# Antibody Fv against a DUF6841 domain: mutation notes

The target is a DUF6841 domain-containing protein from Leptolyngbyaceae, a family of cyanobacteria; the sequence here may be only one domain of it.

Target sequence: MNDAFTNSKTIASDPLILETFQDYAEAFETLDPSVILPFYQYPAILISEQKPVKITNKIIGWAAFKIAMTRLKRRGYDHSKTESLEVRQVRDNLAIITGTVIRYKKDNSELERFDLNYTLRKVKSDWKIIVGTLLEVAEKSA

The site is mostly helical and strongly charged. Acidic residues (Glu19, Asp23, Glu26, Glu29, Asp32, Asp78) lie among lysines (Lys58, Lys66, Lys73), with greasier surface at Val35, Ile59 and Trp62.

The binder is an antibody Fv. H: marks its heavy chain and L: its light chain, each numbered sequentially; residues without a prefix belong to the target.

Starting Fv, VH then VL: VH: QVQLQHSGGGLEQPGGSLRISCAASGFTSSGSLMSWVRQAPGKGLQWVSTISGSVGRTHYADSVRGRFTVSRDTSKNMVYLQMNSLRVEDTALYYCVKHQNGDWFWGQGTLVTVSS VL: DIQMTQSPATLSVSPGETVTLSCRASQSVDFGLAWYRHKAGQAPMILVSGAGTRQSGAPARFSGSGYGTEFTLTITSLQSEDFAVYYCLQYGVFPWTFGQGTKVEVK

The two are predicted to dock like this:
């Protein structure tokens, strides 16, 4: 009846976890690394189908986000929408958020779509991102 | 055509209250940062407050904390500044600022005058 | 609060000159620094954000640099519209703070 995975689901989630991630997702629309860097605890890891990117400090983080955001703007990015967000607080200071993020151009056409998995750690009174995973949704894999 | 349209403003006495508003149009999303910046006559620019995210995390300059409240209505693309316990030094031209998509957009400002 | 100090307070120069304005933070703001030009009767115009990213609509003669606590704005070949007050804004750490301004005036 009881196993480790079932027991982790009995912890009521701190509402600040979801609030923090939603603030982060919307702050990302500024395409300004200086606005989103405070959402992370360093070192942090960004994961995609490509090689993982280790963000050891704010200088490296700034540069990595600047490159990604510049390329994203050049591709016509305008805004994002997150869907089906689920929060699982697995410890007092550790939580996982899963869901979908969709990026749109100004005309509301879809630019790209990802399954997201983010790990947050509580630092003092704030939740910070330590791992961010974005995996592109494949249409034909099924 | 992005626009930030101010409303509210006017004359109040010290200790009074006033609410100023800013309507954002031409944006497809209400996300990102909205800020209030003010300039008193003959003075420099001063940041007043910022509201980020749809859940409304807020930040304030020390000079207004506890007296001013920033809020937003994301369904209407509106941001508000409720100014309570007004002081003469709150007299300024108040600008609404939106940081979105690598750009910073400024409204034309609305004047708030506090005098007895 | 992080104090932003701009220097010089006033700069008297001729059109066509190249000038460098300085902004110093009392503690690190990383790259969270913006520069504004402000002419009386107009809304401020952003020139640079992220310490060195020139904004769309800002003329190419403006360039910014810096990290941490020391930041500069360079204006090459000053034009008539450049005689104005310039502000730096740190937005790396809440609460955000402006410098006191540098007035650039015609000699």
């Amino acid at each position: 009846m009881n196993d480790a995975f079932t027991n982790s689901k009995t912890i009521a989630s701190d509402p600040l976890i979801l609030e923090t991630f939603q603030d982060y997702a919307e702050a990302f629309e500024t395409l300004d690394p200086s606005v989103i860097l405070p959402f992370y605890q360093y070192p942090a890891i960004l994961i995609s189908e490509q090689k993982p990117v280790k963000i050891t400090n704010k200088i490296i983080g700034w540069a990595a986000f600047k490159i990604a955001m510049t390329r994203l703007k050049r591709r016509g990015y305008d805004h994002s929408k997150t869907e089906s967000l689920e929060v699982r607080q697995v410890r007092d200071n550790l939580a996982i958020i899963t869901g979908t993020v969709i990026r749109y151009k100004k005309d509301n056409s879809e630019l790209e779509r990802f399954d997201l998995n983010y790990t947050l750690r509580k630092v003092k009174s704030d939740w910070k991102i330590i791992v961010g995973t974005l995996l592109e949704v494949a249409e034909k894999s099924a | 055509q992005v626009q930030l349209q101010h409303s509210g403003g006017g004359l109040e006495q010290p200790g009074g209250s006033l609410r100023i508003s800013c309507a954002a149009s031409g944006f497809t999303s209400s996300g990102s940062l909205m800020s209030w910046v003010r300039q008193a006559p003959g003075k420099g620019l001063q940041w007043v407050s910022t509201i980020s995210g749809s859940v409304g995390r807020t930040h304030y300059a020390d000079s207004v904390r506890g007296r001013f409240t920033v809020s937003r209505d994301t369904s209407k693309n509106m941001v508000y500044l409720q100014m309570n316990s007004l002081r003469v030094e709150d007299t300024a031209l108040y600008y609404c600022v939106k940081h979105q998509n690598g750009d910073w957009f400024w409204g034309q400002g609305t004047l708030v005058t506090v005098s007895s | 609060d992080i104090q932003m100090t701009q220097s010089p307070a006033t700069l008297s120069v001729s059109p066509g000159e190249t000038v460098t304005l300085s902004c110093r933070a009392s503690q690190s703001v990383d790259f969270g620094l913006a520069w504004y030009r402000h002419k009386a009767g107009q809304a401020p115009m952003i020139l640079v954000s992220g310490a060195g990213t020139r904004q769309s609509g800002a003329p190419a003669r403006f360039s910014g640099s810096g990290y941490g606590t020391e930041f500069t704005l360079t204006i090459t070949s000053l034009q008539s519209e450049d005689f104005a007050v310039y502000y730096c804004l740190q937005y790396g750490v809440f609460p955000w703070t402006f410098g006191q301004g540098t007035k650039v005036e015609v000699k």

At the start, H:Arg57 pairs with Asp23, H:Asp103 with Lys73 and L:Asp30 with Lys58. H:His99 and L:Tyr91 both meet Asp32. Each candidate is compared with the baseline, the best design at that point. Structures and outcomes alike are computed, not measured: each effect is read from a modelled complex and how its interface scores.

## 1. H:Ser29Leu

This mutation in CDR-H1 is predicted to impair binding severely, so the baseline stays. H:Ser29 hydrogen-bonds to Glu29 and packs against His79; H:Leu29 has no steady target contact. Neighbouring H:Thr28 also loses its hydrogen bonds to Asp78 and His79, while H:Asn101 gains one to the backbone of Tyr77. A likely reason is that leucine's nonpolar side chain cannot replace serine's hydrogen bond.

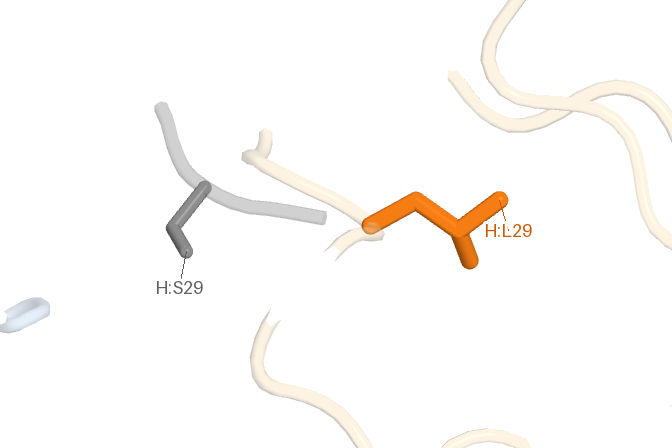
Close-up of H:Ser29Leu, with the old binder laid onto the new pose, the old side chain gray and the new one orange; target residues would be blue, but none is close enough to be drawn. These views use one predicted model apiece and draw its polar contacts as dashes; a bond that most other predictions lack is treated as absent in the text.

## 2. H:Gln100Glu + H:Asn101Gly

The model expects this CDR-H3 pair to bind about as well as the baseline, which is kept. H:Gln100 makes only marginal contact with Glu29, Thr30 and Asp78, and H:Glu100 brings a negative charge near Asp78. H:Asn101 works through its backbone, bonding to Glu29 and Lys73. H:Gly101 keeps both bonds and adds one to the Thr30 backbone, perhaps offsetting the unfavourable charge.

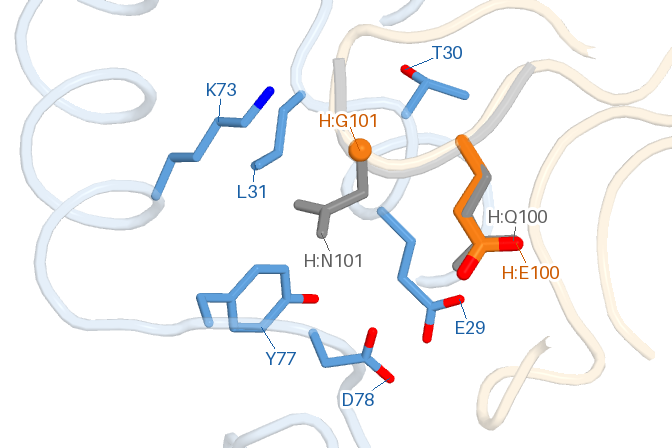
Close-up of H:Asn101Gly and H:Gln100Glu with target residues Glu29, Thr30, Leu31, Lys73, Tyr77 and Asp78.

## 3. H:Ser29Leu + L:Tyr91Ser

By the model, this candidate is far less likely to bind, and the baseline does not change. H:Ser29 contacts Glu29 and His79, while L:Tyr91, in CDR-L3, hydrogen-bonds to Asp32 and packs against Asp32, Ser34 and Val35. The variant's predicted placement is too uncertain to read new contacts. H:Ser29Leu is already harmful alone, so the share due to L:Tyr91Ser is unclear, though serine probably cannot replace the aromatic surface.

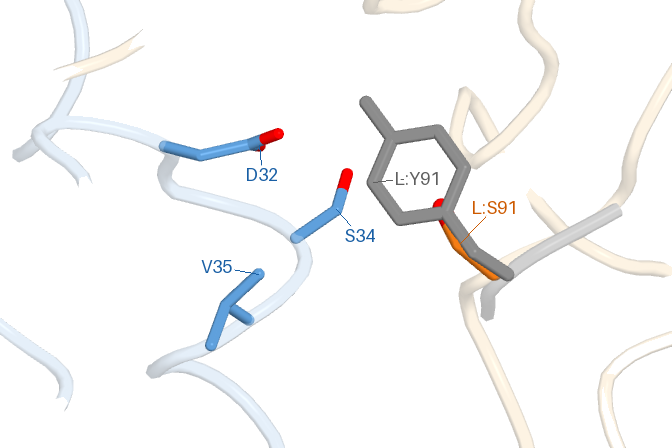
Close-up of L:Tyr91Ser, with the variant laid onto the earlier design's pose, and target residues Asp32, Ser34 and Val35.

## 4. H:Trp104Thr

Binding is predicted to be severely impaired by this single CDR-H3 mutation; the baseline stands. H:Trp104 itself only grazes Asp32, and H:Thr104 has no steady target contact. The larger change is next door: H:His99 loses its packing on Thr30 and Asp32 and its hydrogen bond to Asp32. The tryptophan's bulk may therefore help support H:His99, a role that the much smaller threonine would not fill.

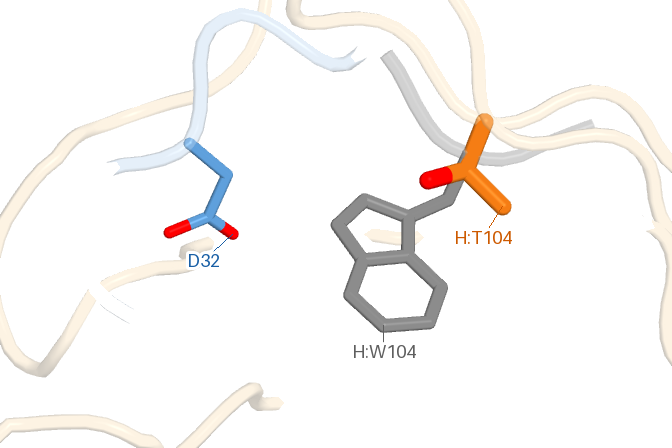
Close-up of H:Trp104Thr with target residue Asp32.

## 5. H:Leu33Phe + L:Tyr91Asp

This candidate is much less likely to bind, by the model, and is not carried forward. In the baseline, H:Leu33 in CDR-H1 packs against Thr30 and Val35, and L:Tyr91 contacts Asp32, Ser34 and Val35. No reliable placement is predicted for the variant, so its contacts cannot be compared. An aspartate at L:91 would probably be unwelcome near Asp32, since both are acidic, but the pair does not show which mutation does the damage.

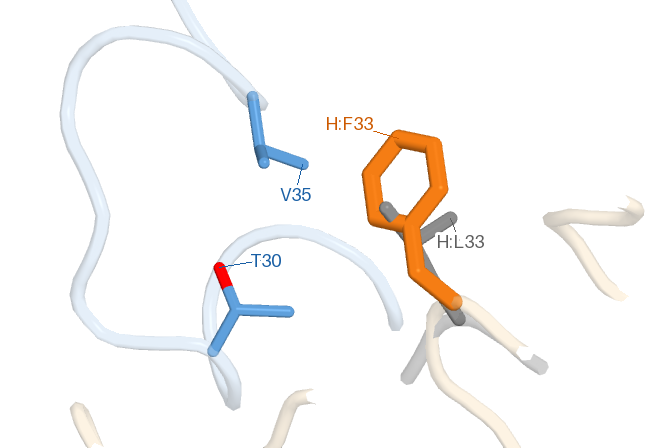
Close-up of H:Leu33Phe with target residues Thr30 and Val35.

## 6. L:Gly50Asp

Predicted binding is essentially unchanged, and the baseline remains. L:Gly50, in CDR-L2, has only slight contact with Trp62. L:Asp50 reaches much more: it hydrogen-bonds to Ser34 and Trp62, packs on Trp62 and forms a salt bridge with Lys66. The backbone of L:Gly32 also gains a hydrogen bond to Ser34. However, the new acid sits near Asp32, and that like-charge repulsion may cancel the gains.

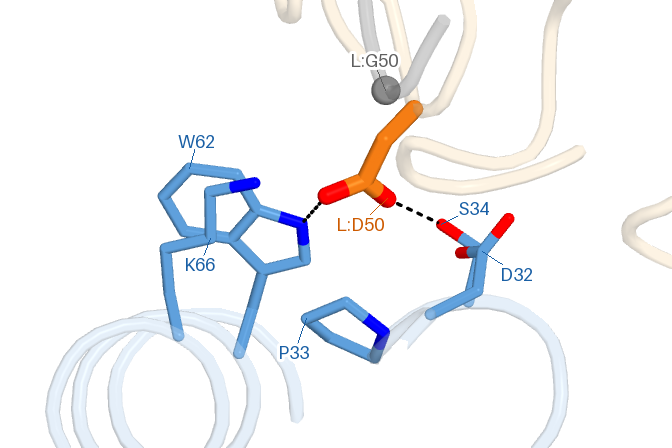
Close-up of L:Gly50Asp with target residues Asp32, Pro33, Ser34, Trp62 and Lys66.

## 7. H:Thr28Asn + L:Thr53Asn

The model sees no real difference in binding here, so the baseline is retained. H:Thr28, in CDR-H1, hydrogen-bonds to Asp78 and His79. H:Asn28 keeps the bond to Asp78, packs against His79 and adds a bond to the backbone of Lys106. In CDR-L2, L:Asn53 keeps the hydrogen bond that L:Thr53 makes to Lys66. Exchanging one small polar side chain for another probably preserves most of the chemistry at both positions.

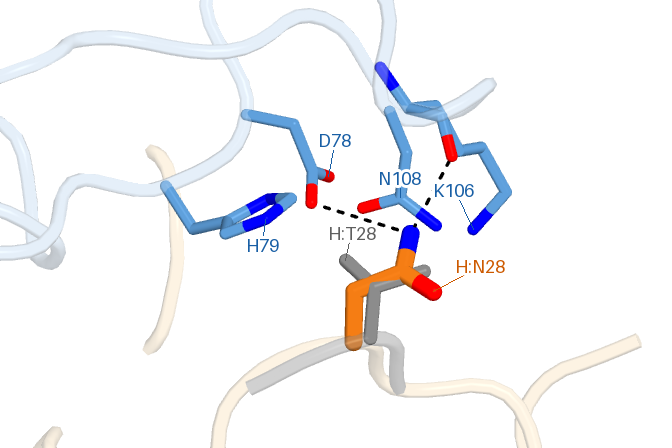
Close-up of H:Thr28Asn with target residues Asp78, His79, Lys106 and Asn108.

## 8. H:Ser32Gly

This CDR-H1 mutation is predicted to improve binding, and the candidate becomes the new baseline. H:Ser32 makes only passing contact with Glu26, Glu29 and Thr30. With H:Gly32, a hydrogen bond forms between the binder's backbone and that of Glu26. Removing the side chain may give the backbone room to make this bond.

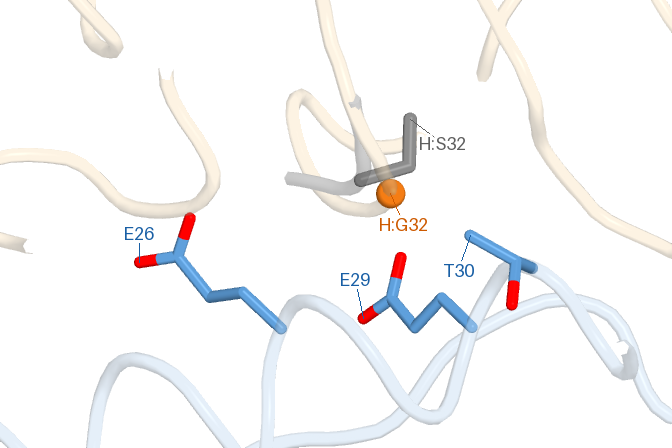
Close-up of H:Ser32Gly with target residues Glu26, Glu29 and Thr30.

## 9. H:Ser52Leu + H:Asn101Gly

By the model, this candidate is more likely to bind, and both mutations enter the baseline. H:Ser52, in CDR-H2, only skims Asp23 and Glu26, whereas H:Leu52 packs against Asp23. At H:101, the backbone bonds to Glu29 and Lys73 survive the change to glycine, though the one to Thr30 does not. Leucine's greater size plausibly adds contact, but the two effects are not separated.

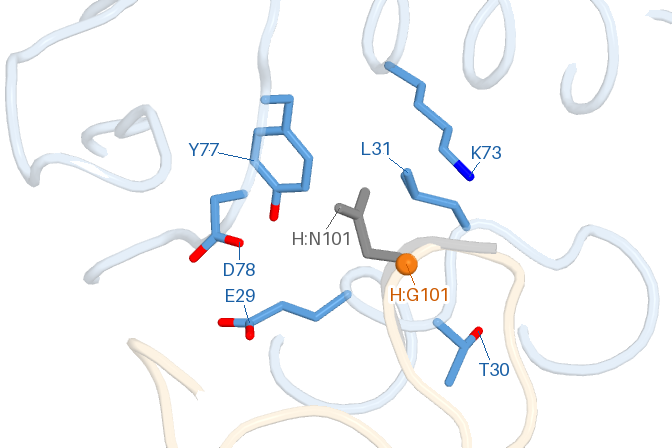
Close-up of H:Asn101Gly with target residues Glu29, Thr30, Leu31, Lys73, Tyr77 and Asp78.

## 10. L:Gly50Asp

Retested on the new baseline, this mutation is predicted to make no clear difference to binding, and it is not adopted. L:Gly50 still only touches the edge of Trp62. L:Asp50 packs on Pro33 and Trp62, hydrogen-bonds to Ser34 and Trp62, and forms a salt bridge with Lys66; L:Gly32 again gains a backbone bond to Ser34. As before, closeness to the like-charged Asp32 may offset these additions.

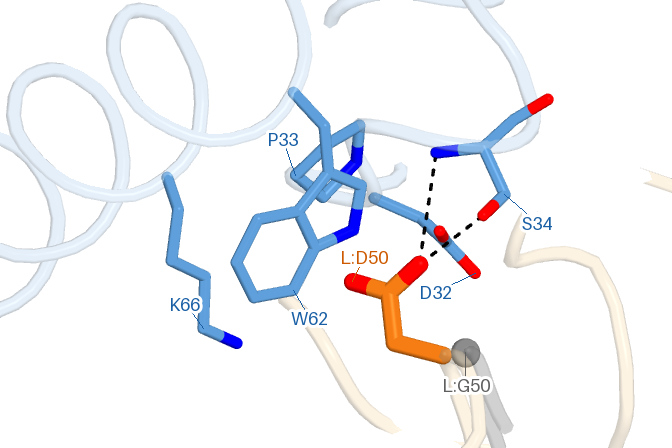
Close-up of L:Gly50Asp with target residues Asp32, Pro33, Ser34, Trp62 and Lys66.

## 11. H:Gly56Phe

The candidate and the baseline are predicted to bind about equally well, and the baseline is kept. H:Gly56, in CDR-H2, has a glancing contact with Asp23, and H:Phe56 has no steady contact with the target at all. The large aromatic ring apparently finds no partner here, which is consistent with the lack of change.

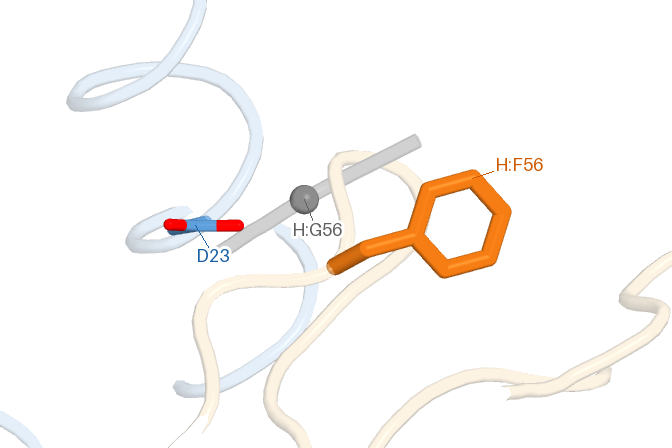
Close-up of H:Gly56Phe with target residue Asp23.

## 12. H:Leu33Met + H:Gly102Leu

This pair is predicted to impair binding, leaving the baseline in place. H:Met33 keeps the packing on Thr30 and Val35. In CDR-H3, H:Leu102 keeps the backbone bond to Thr30 and packs against Leu31 and Lys73. H:Gln100 also gains a hydrogen bond to the backbone of Asp78. Against that, H:Gly32 loses its backbone-to-backbone bond with Glu26, keeping only a backbone bond to the residue, and H:His99 loses its packing on Thr30 and its bond to Asp32. Those losses may outweigh the gains; neither mutation can be singled out.

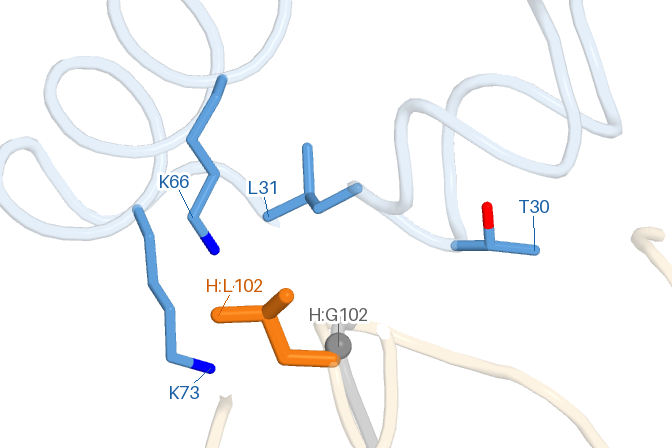
Close-up of H:Gly102Leu with target residues Thr30, Leu31, Lys66 and Lys73.

## 13. H:Leu52Gly + H:His99Tyr

The model rates this candidate less likely to bind, and the baseline holds. H:Gly52 gives up leucine's packing on Asp23 and merely brushes Glu26, although the backbone of H:Gly53 gains a bond to Glu26. H:Tyr99 keeps histidine's contacts with Thr30 and Asp32, including the hydrogen bond, and adds packing on Val35, where H:Leu33 loses its own. Losing leucine's bulk at H:52 may matter most, but the pair does not prove it.

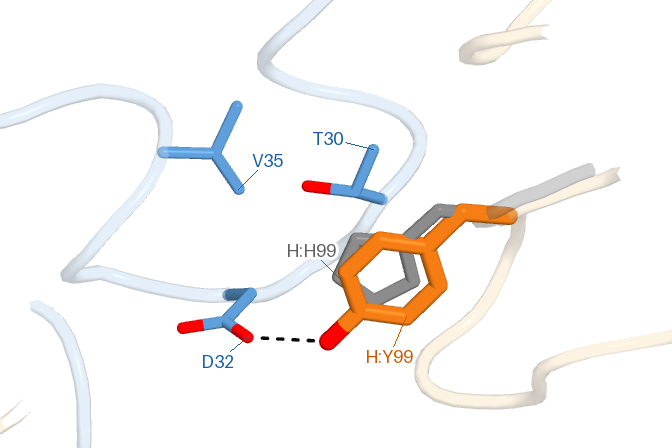
Close-up of H:His99Tyr with target residues Thr30, Asp32 and Val35.

## 14. H:His99Phe + L:Phe31Tyr

Binding is predicted to be impaired, so neither mutation is carried forward. H:Phe99 packs on Thr30, Asp32 and Val35 but loses histidine's hydrogen bond to Asp32. In CDR-L1, L:Tyr31 still packs on Trp62 as L:Phe31 does, and H:Val55 gains packing on Gln22. Phenylalanine's nonpolar ring cannot replace the lost bond, a plausible though unisolated cause.

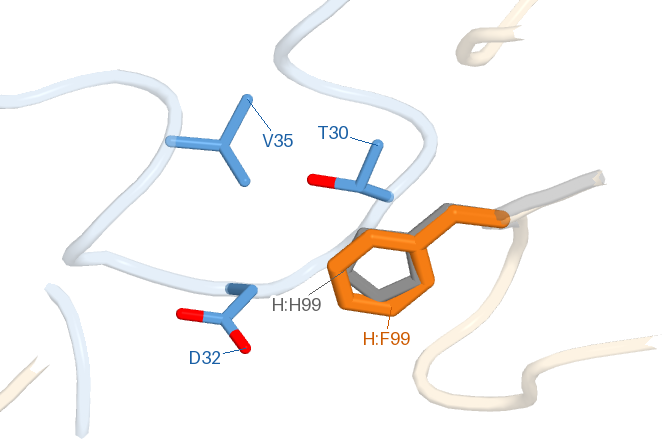
Close-up of H:His99Phe with target residues Thr30, Asp32 and Val35.

## 15. H:Gly32Pro + H:Gln100Glu

This candidate is less likely to bind, by the model, and the baseline is unchanged. H:Gly32 holds the backbone of Glu26 through its own; H:Pro32 has no steady target contact. H:Glu100 places a negative charge near Asp78. New packing by H:Leu52 on Ala27 and H:Val55 on Glu19 does not make up the difference. The lost backbone bond and the like charge may both contribute.

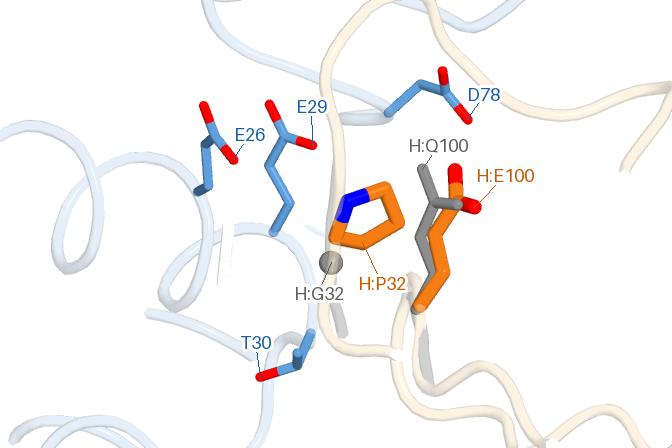
Close-up of H:Gly32Pro and H:Gln100Glu with target residues Glu26, Glu29, Thr30 and Asp78.

## 16. L:Gly50Val + L:Tyr91Trp

A severe loss of binding is predicted for this light-chain pair, and the baseline stays. L:Val50 packs on Trp62, more than L:Gly50 manages. L:Trp91 still packs on Asp32 and Ser34 but loses tyrosine's hydrogen bond to Asp32 and its packing on Val35. Aromatic bulk alone may not be enough at L:91, though L:Gly50Val could share the blame.

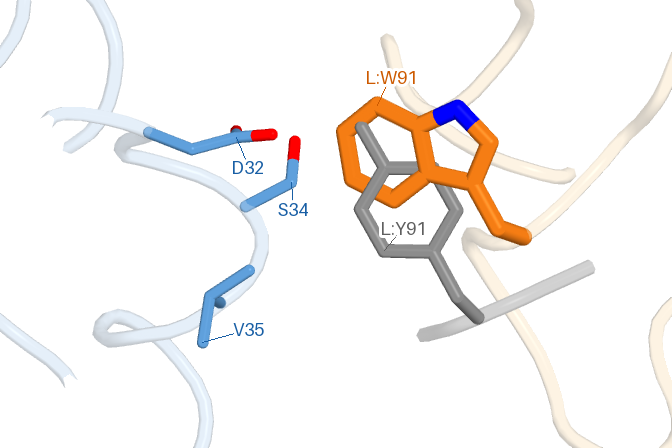
Close-up of L:Tyr91Trp with target residues Asp32, Ser34 and Val35.

## 17. H:Gly32Leu + L:Gly50Lys

This candidate is predicted to impair binding severely and is not adopted. H:Leu32 packs on Glu26 but loses glycine's backbone bond to it, while H:Arg72 gains a salt bridge with Glu26. L:Lys50 packs on Asp32 and Trp62. Elsewhere, H:His99 loses its hydrogen bond to Asp32 and L:Tyr91 its packing on Val35. Leucine's bulk may block the backbone contact at H:32, but the pair leaves the main cause open.

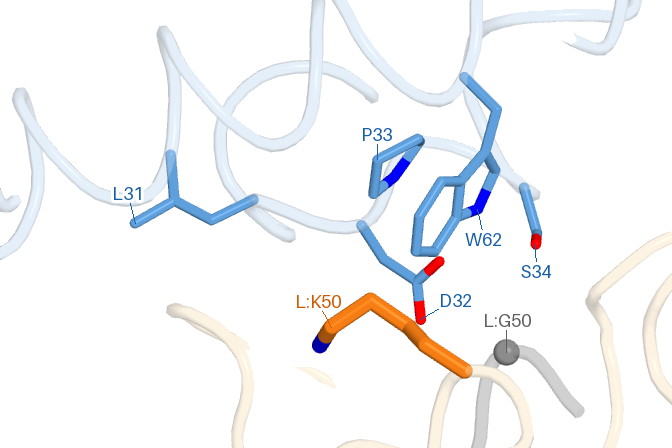
Close-up of L:Gly50Lys with target residues Leu31, Asp32, Pro33, Ser34 and Trp62.

## The overall best

The best design carries H:Ser32Gly + H:Ser52Leu + H:Asn101Gly and is predicted to bind better than the starting Fv.

Final Fv, VH then VL: VH: QVQLQHSGGGLEQPGGSLRISCAASGFTSSGGLMSWVRQAPGKGLQWVSTILGSVGRTHYADSVRGRFTVSRDTSKNMVYLQMNSLRVEDTALYYCVKHQGGDWFWGQGTLVTVSS VL: DIQMTQSPATLSVSPGETVTLSCRASQSVDFGLAWYRHKAGQAPMILVSGAGTRQSGAPARFSGSGYGTEFTLTITSLQSEDFAVYYCLQYGVFPWTFGQGTKVEVK

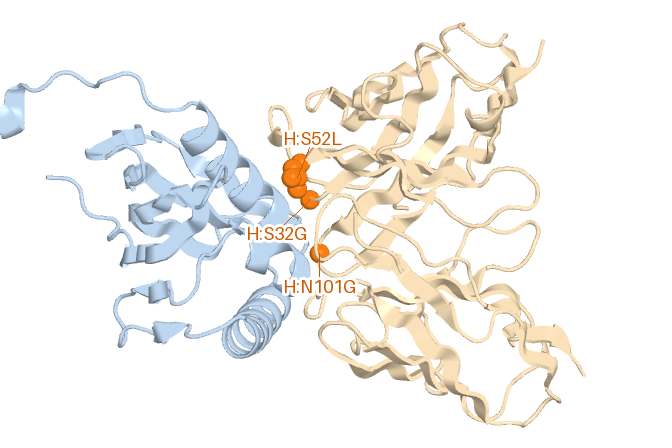
The whole final complex, with the target pale blue, the binder pale orange and the side chains that differ from the start shown as orange spheres.

## What this target wants from a binder

The predictions favor a small, polar serine at H:29, facing Glu29 and His79; leucine there is harmful even alone. At H:32 they favor glycine, whose backbone meets Glu26. Proline and leucine both lose that bond in weaker candidates, although each arrives with a second mutation.

Around Asp32, the favored side chains are aromatic and able to hydrogen-bond: histidine at H:99 and tyrosine at L:91. Every replacement at these two positions falls in a losing pair, so the evidence is suggestive, not clean. H:Trp104 is worth keeping despite its slight target contact, since its loss alone is severe.

Leucine at H:52 looks useful against Asp23, but it is never tested by itself. H:101 bonds through its backbone, so glycine is tolerated there. Small polar residues seem interchangeable at H:28 and L:53, and aspartate at L:50 brings many contacts without a predicted gain. The charge pairs H:Arg57 with Asp23 and L:Asp30 with Lys58 persist in the final model and are sensible to preserve, though no mutation tests them.

The main things to avoid are nonpolar side chains that replace a hydrogen bond, bulk where the backbone must come close, and added negative charge near Asp32 or Asp78 without compensation.